Substitutions in an antibody Fv against a DUF35 domain-containing protein

The target is a DUF35 domain-containing protein from Bifidobacteriaceae.

Target sequence: MERIDVYRGRPVEDEDGNTVQGPLELWRSFTGLAAPVTVSESPTESSHGVPVGYTVYIRSEEPTGVLDTDVIGLRGLMLPVDGLPAVWENPRGKHIGDVITVRIREG

Starting Fv, with the heavy chain (HC) and light chain (LC) each numbered sequentially: VH: EVQLVQSGAEVKKPGASVKVSCKASGYTFTDYQIHWVRQAPGQGLEWIGGINLEEDFSFYRRKFQGRVTMTADTSTSTVYMELSSLRSEDTAVYYCARLLTPDQQIFGYWGQGTLVTVSS VL: DVQVTQSPSSLSASVGDRVTITCRSSQSLSLGYGANALSWYLHKPGKAPQLLIYEASKRASGVPDRFSGSGSGTDFTLTISSLQPEDFATYYCQQNYTVNTTFGQGTKVEIK

Here is the predicted structure of the unmutated complex.
């Protein structure tokens, strides 16, 4: 289990009066698990995959409220959220939290 | 040689539950997740959820919250999906599928399917 | 959630024809390093779906080389270079970019 920070920008107006997302600020922190998603840099080296994102399992008794525009602070990285959460449960069917995907910036 | 063998067809009434089994062979059972996908008559494929056998938990699409339970028995290499409070729109062929790789939701191997019919 | 939409919904073709099916995603499926989170499946009535292509362009084991996948980002194509009798089926694309994986509505390839 590790700390999972959720960052969110507040709506602000730009110099033209348009509403845009302001600077990212810490919105809420959770605990959870992160599983890497990897791809091969080489067709012959599948055992040396390069992480391109994570499947993040976020513990919460209530739905987390994480938005697909949020950014996850995880393992020293700032990772944009992709898509809406799935439901995470234990083997007895008890709700544990949400499951989301984040990716490492392509840049 | 990876094989997934599912239990037989079921006929159920609305409000009942169904438990479909999926027996895996030909690989190390806990190394790969098993997922469930269904197809209603005349419809496309719909992902239901998956079970992480290594970490022993499940996850699924929110529309099934409160109605689906996924479990496993490692001694028999078998995964189960139980769907409760059945409705007529739950009539479908239910497939179990093993991921191709441990970390991407790519359905490399499929069971033969289990027809579940929900009718009055 | 990420949506994928196939075109066409159905087509008629003859044995030997080149068949092209497209899949469009509501957002980029690029994972980086040339990888894209898109797969293609073949499905016949009464049978299990069969994985054909993963990561947009990688052919699954045992899949004939007449099947190829291409594209990146939001636009993807499955090509069957010379249609065989066993290829008359419904084809599905699937995005696995998000945990809530989704399938296209399907493309039925029928004998002309």
């Amino acid at each position: 289990m590790e700390r999972i920070d959720v960052y969110r920008g507040r709506p602000v107006e730009d110099e033209d009066g348009n509403t845009v997302q302001g600077p990212l600020e810490l919105w809420r922190s959770f605990t959870g698990l992160a599983a890497p998603v990897t791809v091969s840099e080489s067709p012959t080296e599948s055992s040396h995959g390069v992480p391109v994102g994570y499947t993040v399992y976020i513990r919460s008794e209530e739905p987390t409220g994480v938005l697909d525009t949020d950014v996850i602070g995880l393992r020293g990285l700032m990772l944009p959220v992709d898509g809406l959460p799935a439901v995470w449960e234990n083997p007895r069917g008890k709700h544990i939290g949400d499951v989301i995907t984040v990716r490492i910036r392509e840049g | 040689e990876v094989q997934l063998v599912q239990s037989g067809a079921e006929v159920k009434k609305p409000g009942a539950s169904v438990k479909v089994s999926c027996k895996a062979s030909g690989y190390t059972f806990t190394d790969y997740q098993i997922h469930w996908v269904r197809q209603a008559p005349g419809q496309g494929l719909e992902w239901i959820g998956g079970i992480n056998l290594e970490e022993d938990f499940s996850f699924y699409r929110r529309k099934f919250q409160g109605r689906v339970t996924m479990t496993a028995d490692t001694s028999t290499s078998t995964v189960y999906m139980e769907l409760s409070s059945l409705r007529s729109e739950d009539t479908a062929v239910y497939y179990c599928a093993r991921l191709l790789t441990p970390d991407q939701q790519i359905f490399g191997y499929w069971g033969q399917g289990t027809l579940v019919t929900v009718s009055s | 959630d990420v949506q994928v939409t196939q075109s066409p919904s159905s087509l008629s073709a003859s044995v030997g024809d080149r068949v092209t099916i497209t899949c469009r995603s509501s957002q980029s499926l690029s994972l980086g390093y040339g990888a894209n989170a898109l797969s293609w499946y073949l499905h016949k009535p009464g049978k299990a779906p069969q994985l054909l292509i993963y990561e947009a362009s990688k052919r699954a084991s045992g899949v004939p080389d007449r099947f190829s996948g291409s594209g990146s980002g939001t636009d993807f194509t499955l090509t069957i270079s010379s249609l065989q009798p066993e290829d008359f089926a419904t084809y599905y694309c699937q995005q696995n970019y998000t945990v809530n994986t989704t399938f296209g509505q399907g493309t039925k390839v029928e004998i002309k």

All structures and changes in binding described here are computed predictions, not laboratory measurements.

The first round makes the substitution HC T101R, and binding is expected to fall far below that of the starting design. HC Thr101, in CDR-H3, has no consistent contact with the target, yet with arginine there the Fv cannot be placed reliably. No lost contact explains this, though a long, charged side chain may disturb the loop.

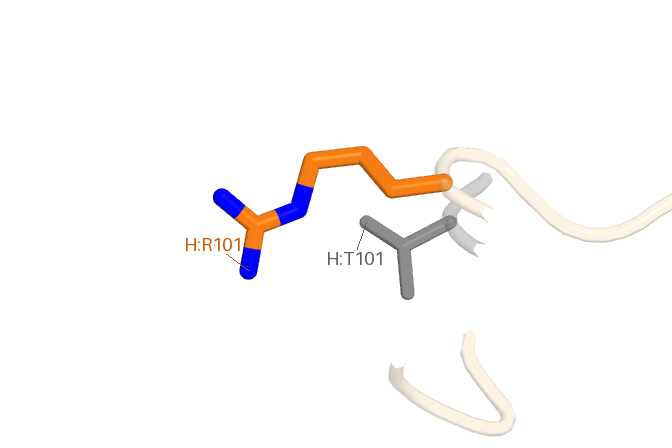
HC T101R laid onto the earlier design's pose, with the old side chain gray and the new one orange; target residues, blue in close-ups, are too distant to be drawn. Here and below, any dashes link polar atoms that lie close in one sampled model; the discussion ignores those that don't recur across predictions.

Should HC Q33P be adopted, the target is predicted to be held more weakly. HC Gln33, in CDR-H1, only grazes target Tyr57, and the proline variant has no well-defined binding mode. With so little contact to lose, the likelier cause is proline's restriction of the backbone.

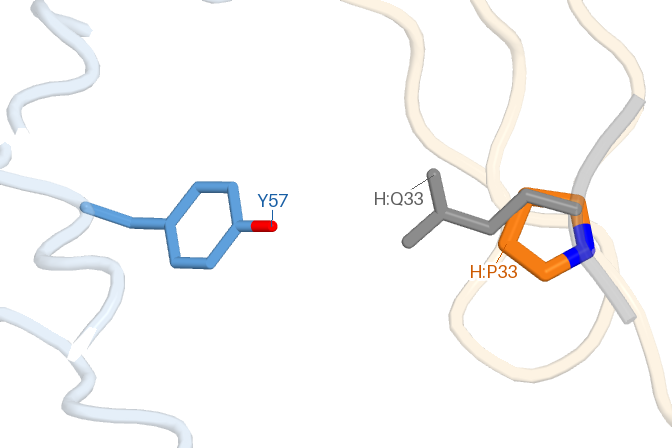
HC Q33P with target Tyr57.

According to the prediction, LC N100P makes the Fv far worse at holding the target. LC Asn100, in CDR-L3, hydrogen bonds to the backbone of target Leu84 and Pro85. Proline has no hydrogen bond donor and may also reshape the loop, and the variant's position on the target is uncertain.

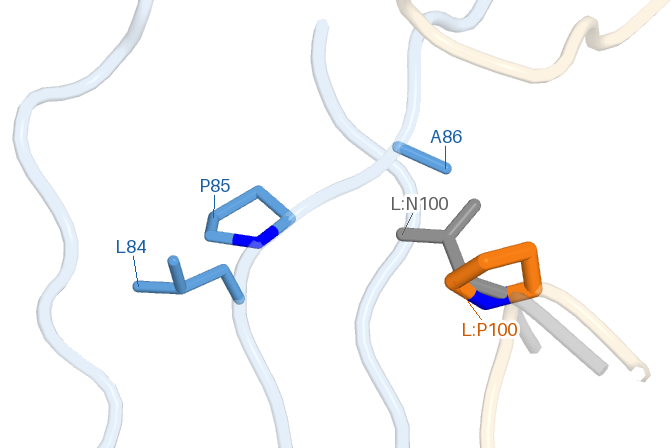
LC N100P with target Leu84, Pro85 and Ala86.

At the same position, LC N100H likely makes the Fv a looser binder than the starting design. Histidine can form hydrogen bonds, but its ring may not meet the backbone of target Leu84 and Pro85 as the asparagine amide does. No dependable complex emerges in which to check this.

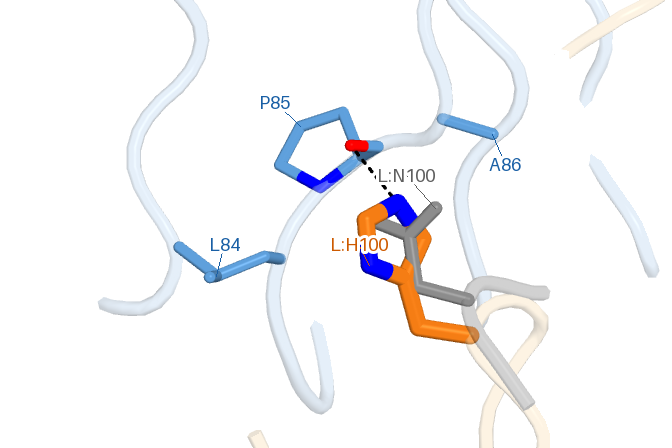
LC N100H with target Leu84, Pro85 and Ala86.

The Fv with HC D103V is predicted to underperform the starting design by a wide margin. HC Asp103, in CDR-H3, rests against target Val37 and hydrogen bonds to both the backbone and the side chain of target Thr38. Valine's side chain cannot accept such bonds, which plausibly explains why the variant finds no settled position.

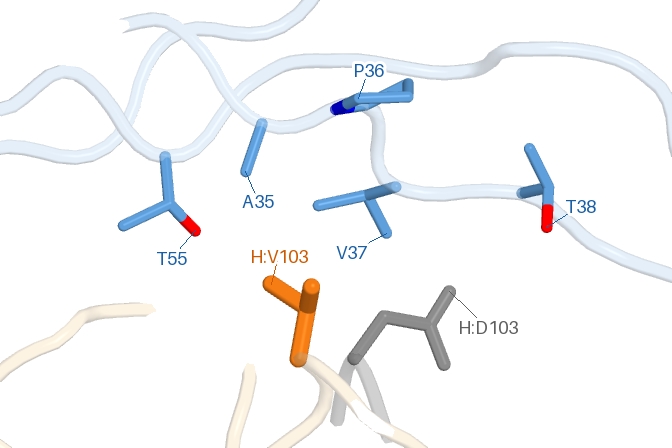
HC D103V with target Ala35, Pro36, Val37, Thr38 and Thr55.

When LC N100S is modelled, the stability of the complex is about unchanged. The hydrogen bonding to target Leu84 and Pro85 disappears, and the shorter serine makes no lasting contact. The Fv also sits differently on the target, so the tie does not show that serine can do asparagine's job. The starting design is retained.

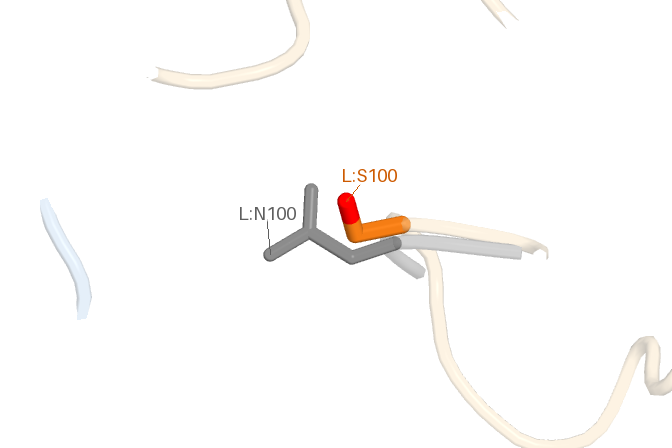
LC N100S with the old binder laid onto the new pose and no target residue near enough to be drawn.

With HC S58V, binding is expected to increase relative to the starting design. HC Ser58, in CDR-H2, shares a main-chain hydrogen bond with target Glu89, and valine preserves it, so the contacts alone do not explain the gain. Target Glu89 lies in a strand, and the β-branched valine, which favors an extended backbone, may steady the pairing with it. This variant becomes the best design so far, and HC S58V is carried forward.

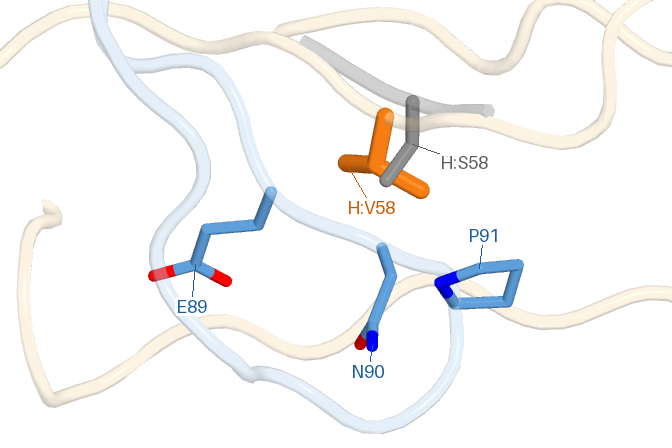
HC S58V with target Glu89, Asn90 and Pro91.

Should HC T101R be added to this design, the predicted hold on the target is far weaker. As before, a threonine with no regular target contact gives way to an arginine that leaves the binding mode unresolved. The repeat suggests that the position tolerates this bulk or charge poorly in either background.

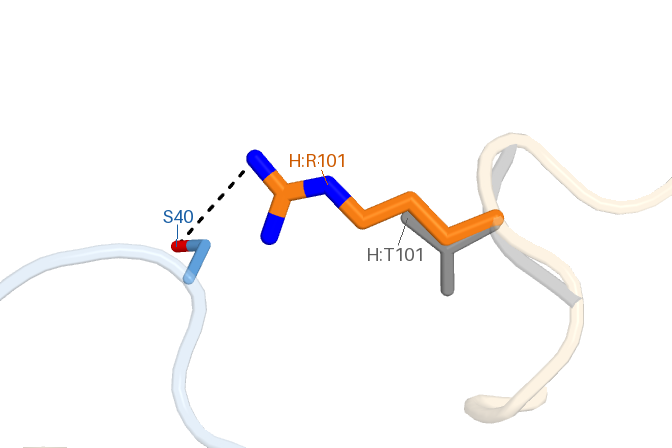
HC T101R with target Ser40.

The next round tries LC N100M, which by the prediction makes the Fv much worse at holding the target. Methionine replaces the amide that bonds to target Leu84 and Pro85 with a longer, nonpolar chain. That is probably a poor partner for polar backbone groups, and no convincing arrangement of the complex is found.

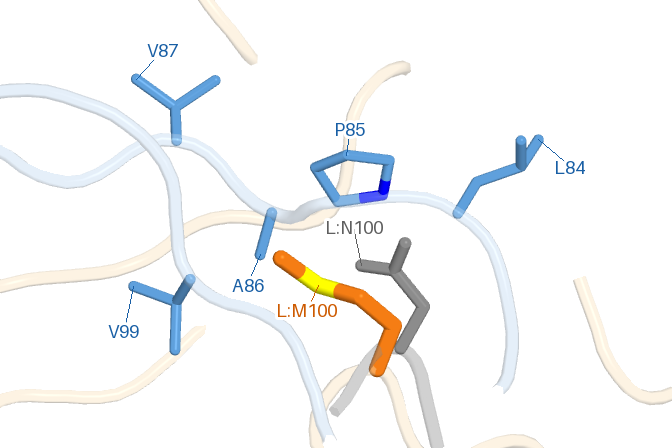
LC N100M laid onto the earlier design's pose, with target Leu84, Pro85, Ala86, Val87 and Val99.

LC Q27K likely leaves the Fv neither tighter nor looser than the best design so far. LC Gln27, in CDR-L1, just brushes target Asp82, whereas lysine forms a salt bridge with it. An ion pair at the margin of an interface often gains little over the same charges in water, which may be the case here. The substitution is not kept.

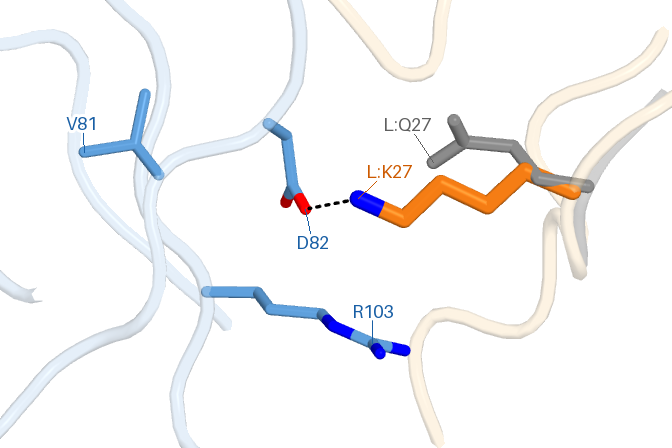
LC Q27K with target Val81, Asp82 and Arg103.

The Fv with LC N100S, now alongside HC Val58, is predicted to fall far short of the best design so far. Asparagine, the partner of target Leu84 and Pro85, is again removed, and this time no credible alternative placement appears. The earlier tie may have depended on the different pose found in that round.

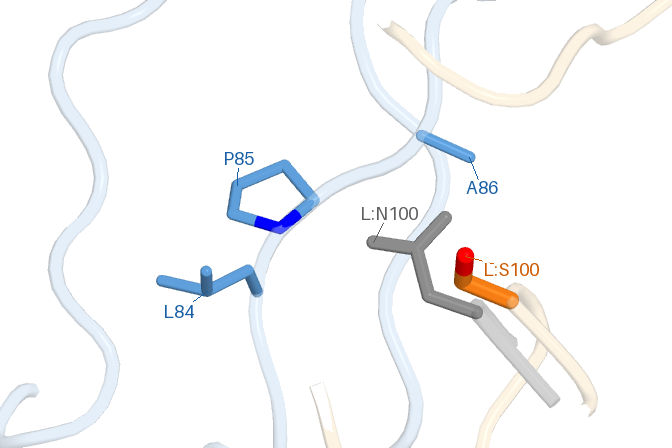
LC N100S with target Leu84, Pro85 and Ala86.

When LC L31I is modelled, the complex is about as stable as before. In the best design so far, LC Leu31 of CDR-L1 lies against target Val52 and Arg103. Isoleucine keeps both contacts and also reaches target Val39, without evident benefit. The patch seems to accept either aliphatic shape, and leucine stays.

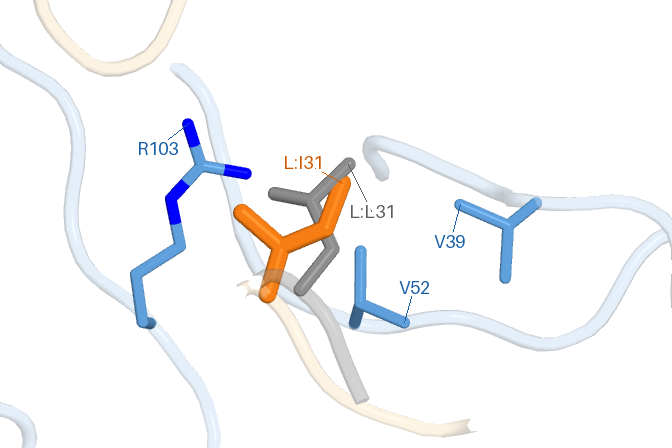
LC L31I with target Val39, Val52 and Arg103.

Once HC D103N is introduced, binding is expected to drop sharply relative to the best design so far. Asparagine is nearly the size of the aspartate that bonds to target Thr38, yet the Fv can no longer be positioned with confidence. The change removes the charge and turns one acceptor into a donor, suggesting that this site needs the carboxylate itself.

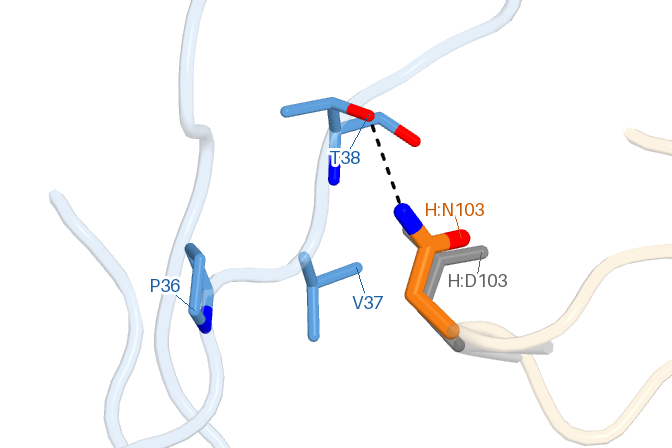
HC D103N with target Pro36, Val37 and Thr38.

Should LC N100Y be adopted, the target is expected to be held much more weakly. A large aromatic ring replaces the small amide bonded to target Leu84 and Pro85, and the geometry of the complex becomes uncertain. Tyrosine probably cannot reproduce that close approach to the target backbone.

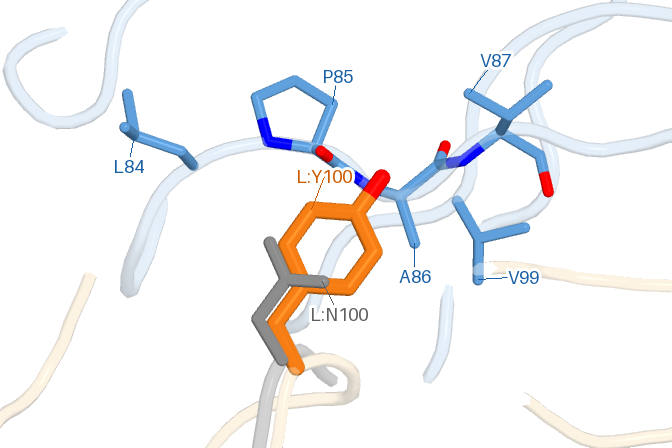
LC N100Y laid onto the earlier design's pose, with target Leu84, Pro85, Ala86, Val87 and Val99.

According to the prediction, HC F59N greatly weakens the Fv's hold on the target. HC Phe59, in CDR-H2, sits against target Val99, between two HC residues that pair with the target's backbone. The asparagine variant has no clear binding mode, plausibly because a small polar group cannot replace the ring's hydrophobic surface.

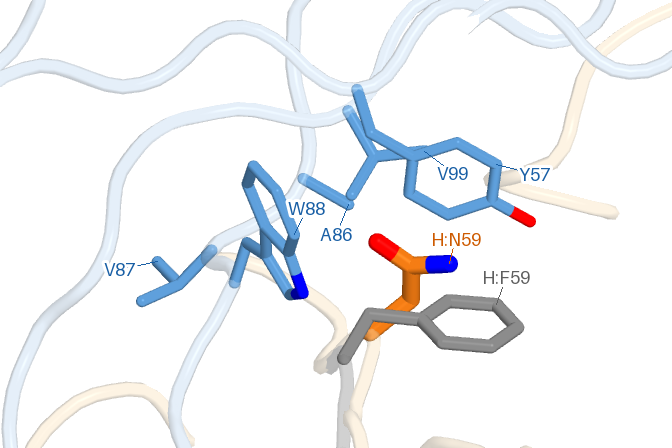
HC F59N laid onto the earlier design's pose, with target Tyr57, Ala86, Val87, Trp88 and Val99.

LC N96Y likely makes the Fv a far looser binder than the best design so far. LC Asn96, in CDR-L3, has only a glancing contact with target Arg103, and the tyrosine variant cannot be placed reliably. So slight a contact hardly explains the loss; the ring may instead crowd the surrounding loops.

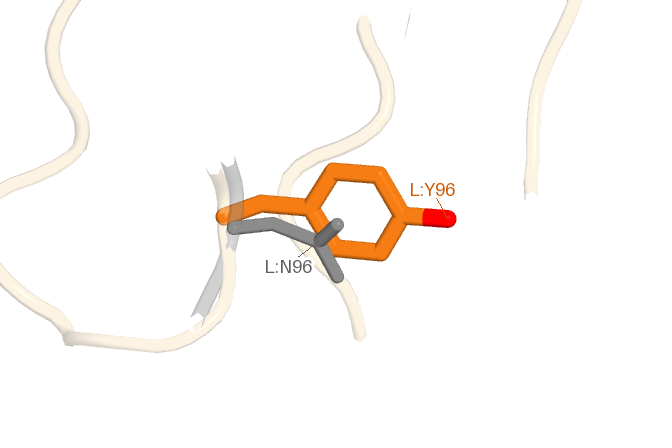
LC N96Y, with no target residue near enough to be drawn.

The Fv with LC Y97L is predicted to outbind the best design so far by a wide margin. LC Tyr97, in CDR-L3, lies against target Asp82 and Arg103, with a hydrogen bond to the former and a backbone hydrogen bond to the latter. Leucine keeps the packing and gives up both bonds. Elsewhere, LC Ser30 gains a backbone hydrogen bond to target Arg103, LC Val99 gains packing against target Thr101, and HC Val58 meets target Pro91, while LC Tyr33 loses contact with target Val39. The smaller side chain may let the whole Fv settle more closely. LC Y97L is carried forward.

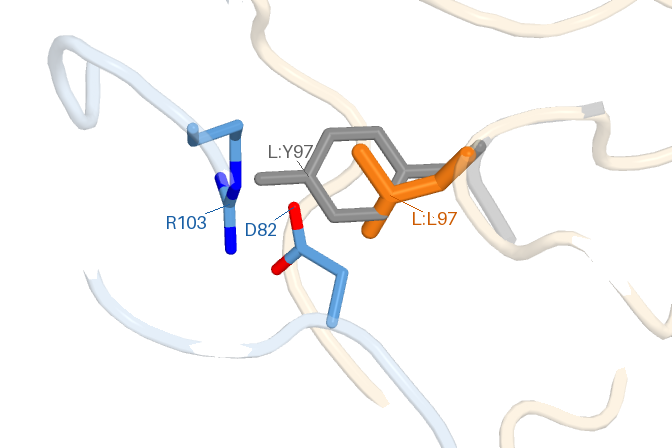
LC Y97L with target Asp82 and Arg103.

When HC D103F is modelled on this new design, the complex is strongly destabilized. Aspartate's hydrogen bonds to target Thr38 and its packing against Val37 give way to a ring that only skims target Pro36, Val37 and Thr38. The packing of HC Val58 against target Pro91 and of LC Val99 against target Thr101 is also lost, suggesting that this polar anchor helps seat distant parts of the interface.

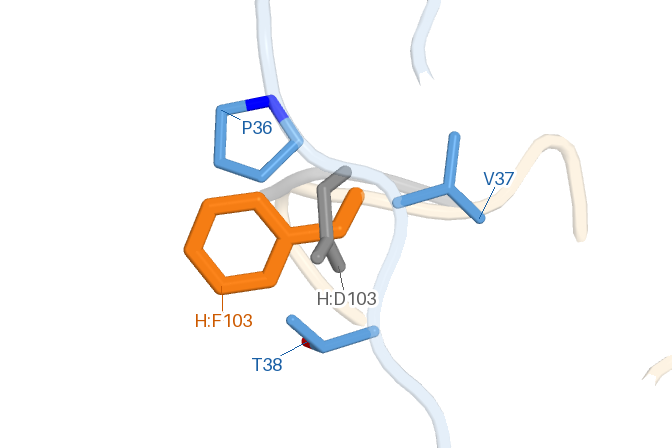
HC D103F with target Pro36, Val37 and Thr38.

The best design overall carries HC S58V and LC Y97L. It is predicted to bind far better than the starting Fv, and its interface is modelled with confidence.

Final sequences: VH: EVQLVQSGAEVKKPGASVKVSCKASGYTFTDYQIHWVRQAPGQGLEWIGGINLEEDFVFYRRKFQGRVTMTADTSTSTVYMELSSLRSEDTAVYYCARLLTPDQQIFGYWGQGTLVTVSS VL: DVQVTQSPSSLSASVGDRVTITCRSSQSLSLGYGANALSWYLHKPGKAPQLLIYEASKRASGVPDRFSGSGSGTDFTLTISSLQPEDFATYYCQQNLTVNTTFGQGTKVEIK

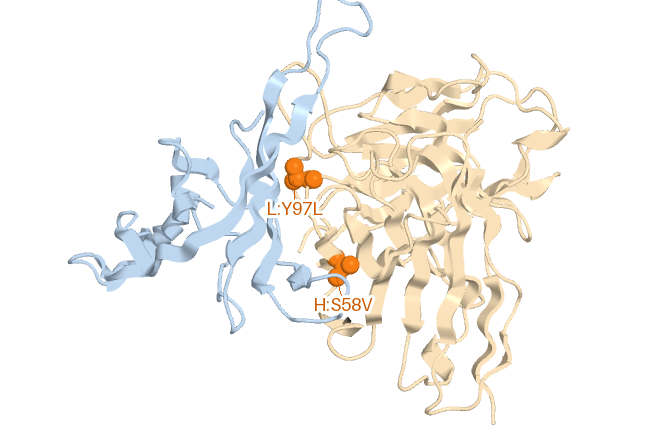
The whole final complex, with the target pale blue, the Fv pale orange, and the side chains changed by HC S58V and LC Y97L as orange spheres.

The predictions favor a binder that pairs backbone to backbone with the target strand bearing Val87 and Glu89, here through HC Tyr60 and HC Val58. Valine is preferred to serine at HC 58, and phenylalanine to asparagine at HC 59, facing target Val99. HC Phe57 against target Tyr57 and Trp88, the salt bridge from HC Arg62 to target Asp98, and LC Val99 against target Ala86, Val99 and Ile100 add to the modelled interface, although none is tested by substitution.

Two short polar side chains appear to act as anchors: aspartate at HC 103 for target Thr38, and asparagine at LC 100 for the backbone of target Leu84 and Pro85. Every replacement tried there lowers predicted binding, apart from serine at LC 100 in one round with a different pose. Beside target Asp82 and Arg103, the predictions strongly favor leucine over tyrosine at LC 97, while LC 31 accepts leucine or isoleucine and a salt bridge from LC 27 brings no clear gain. They disfavor proline at HC 33, arginine at HC 101 and tyrosine at LC 96, even though the original residues there make little or no contact with the target.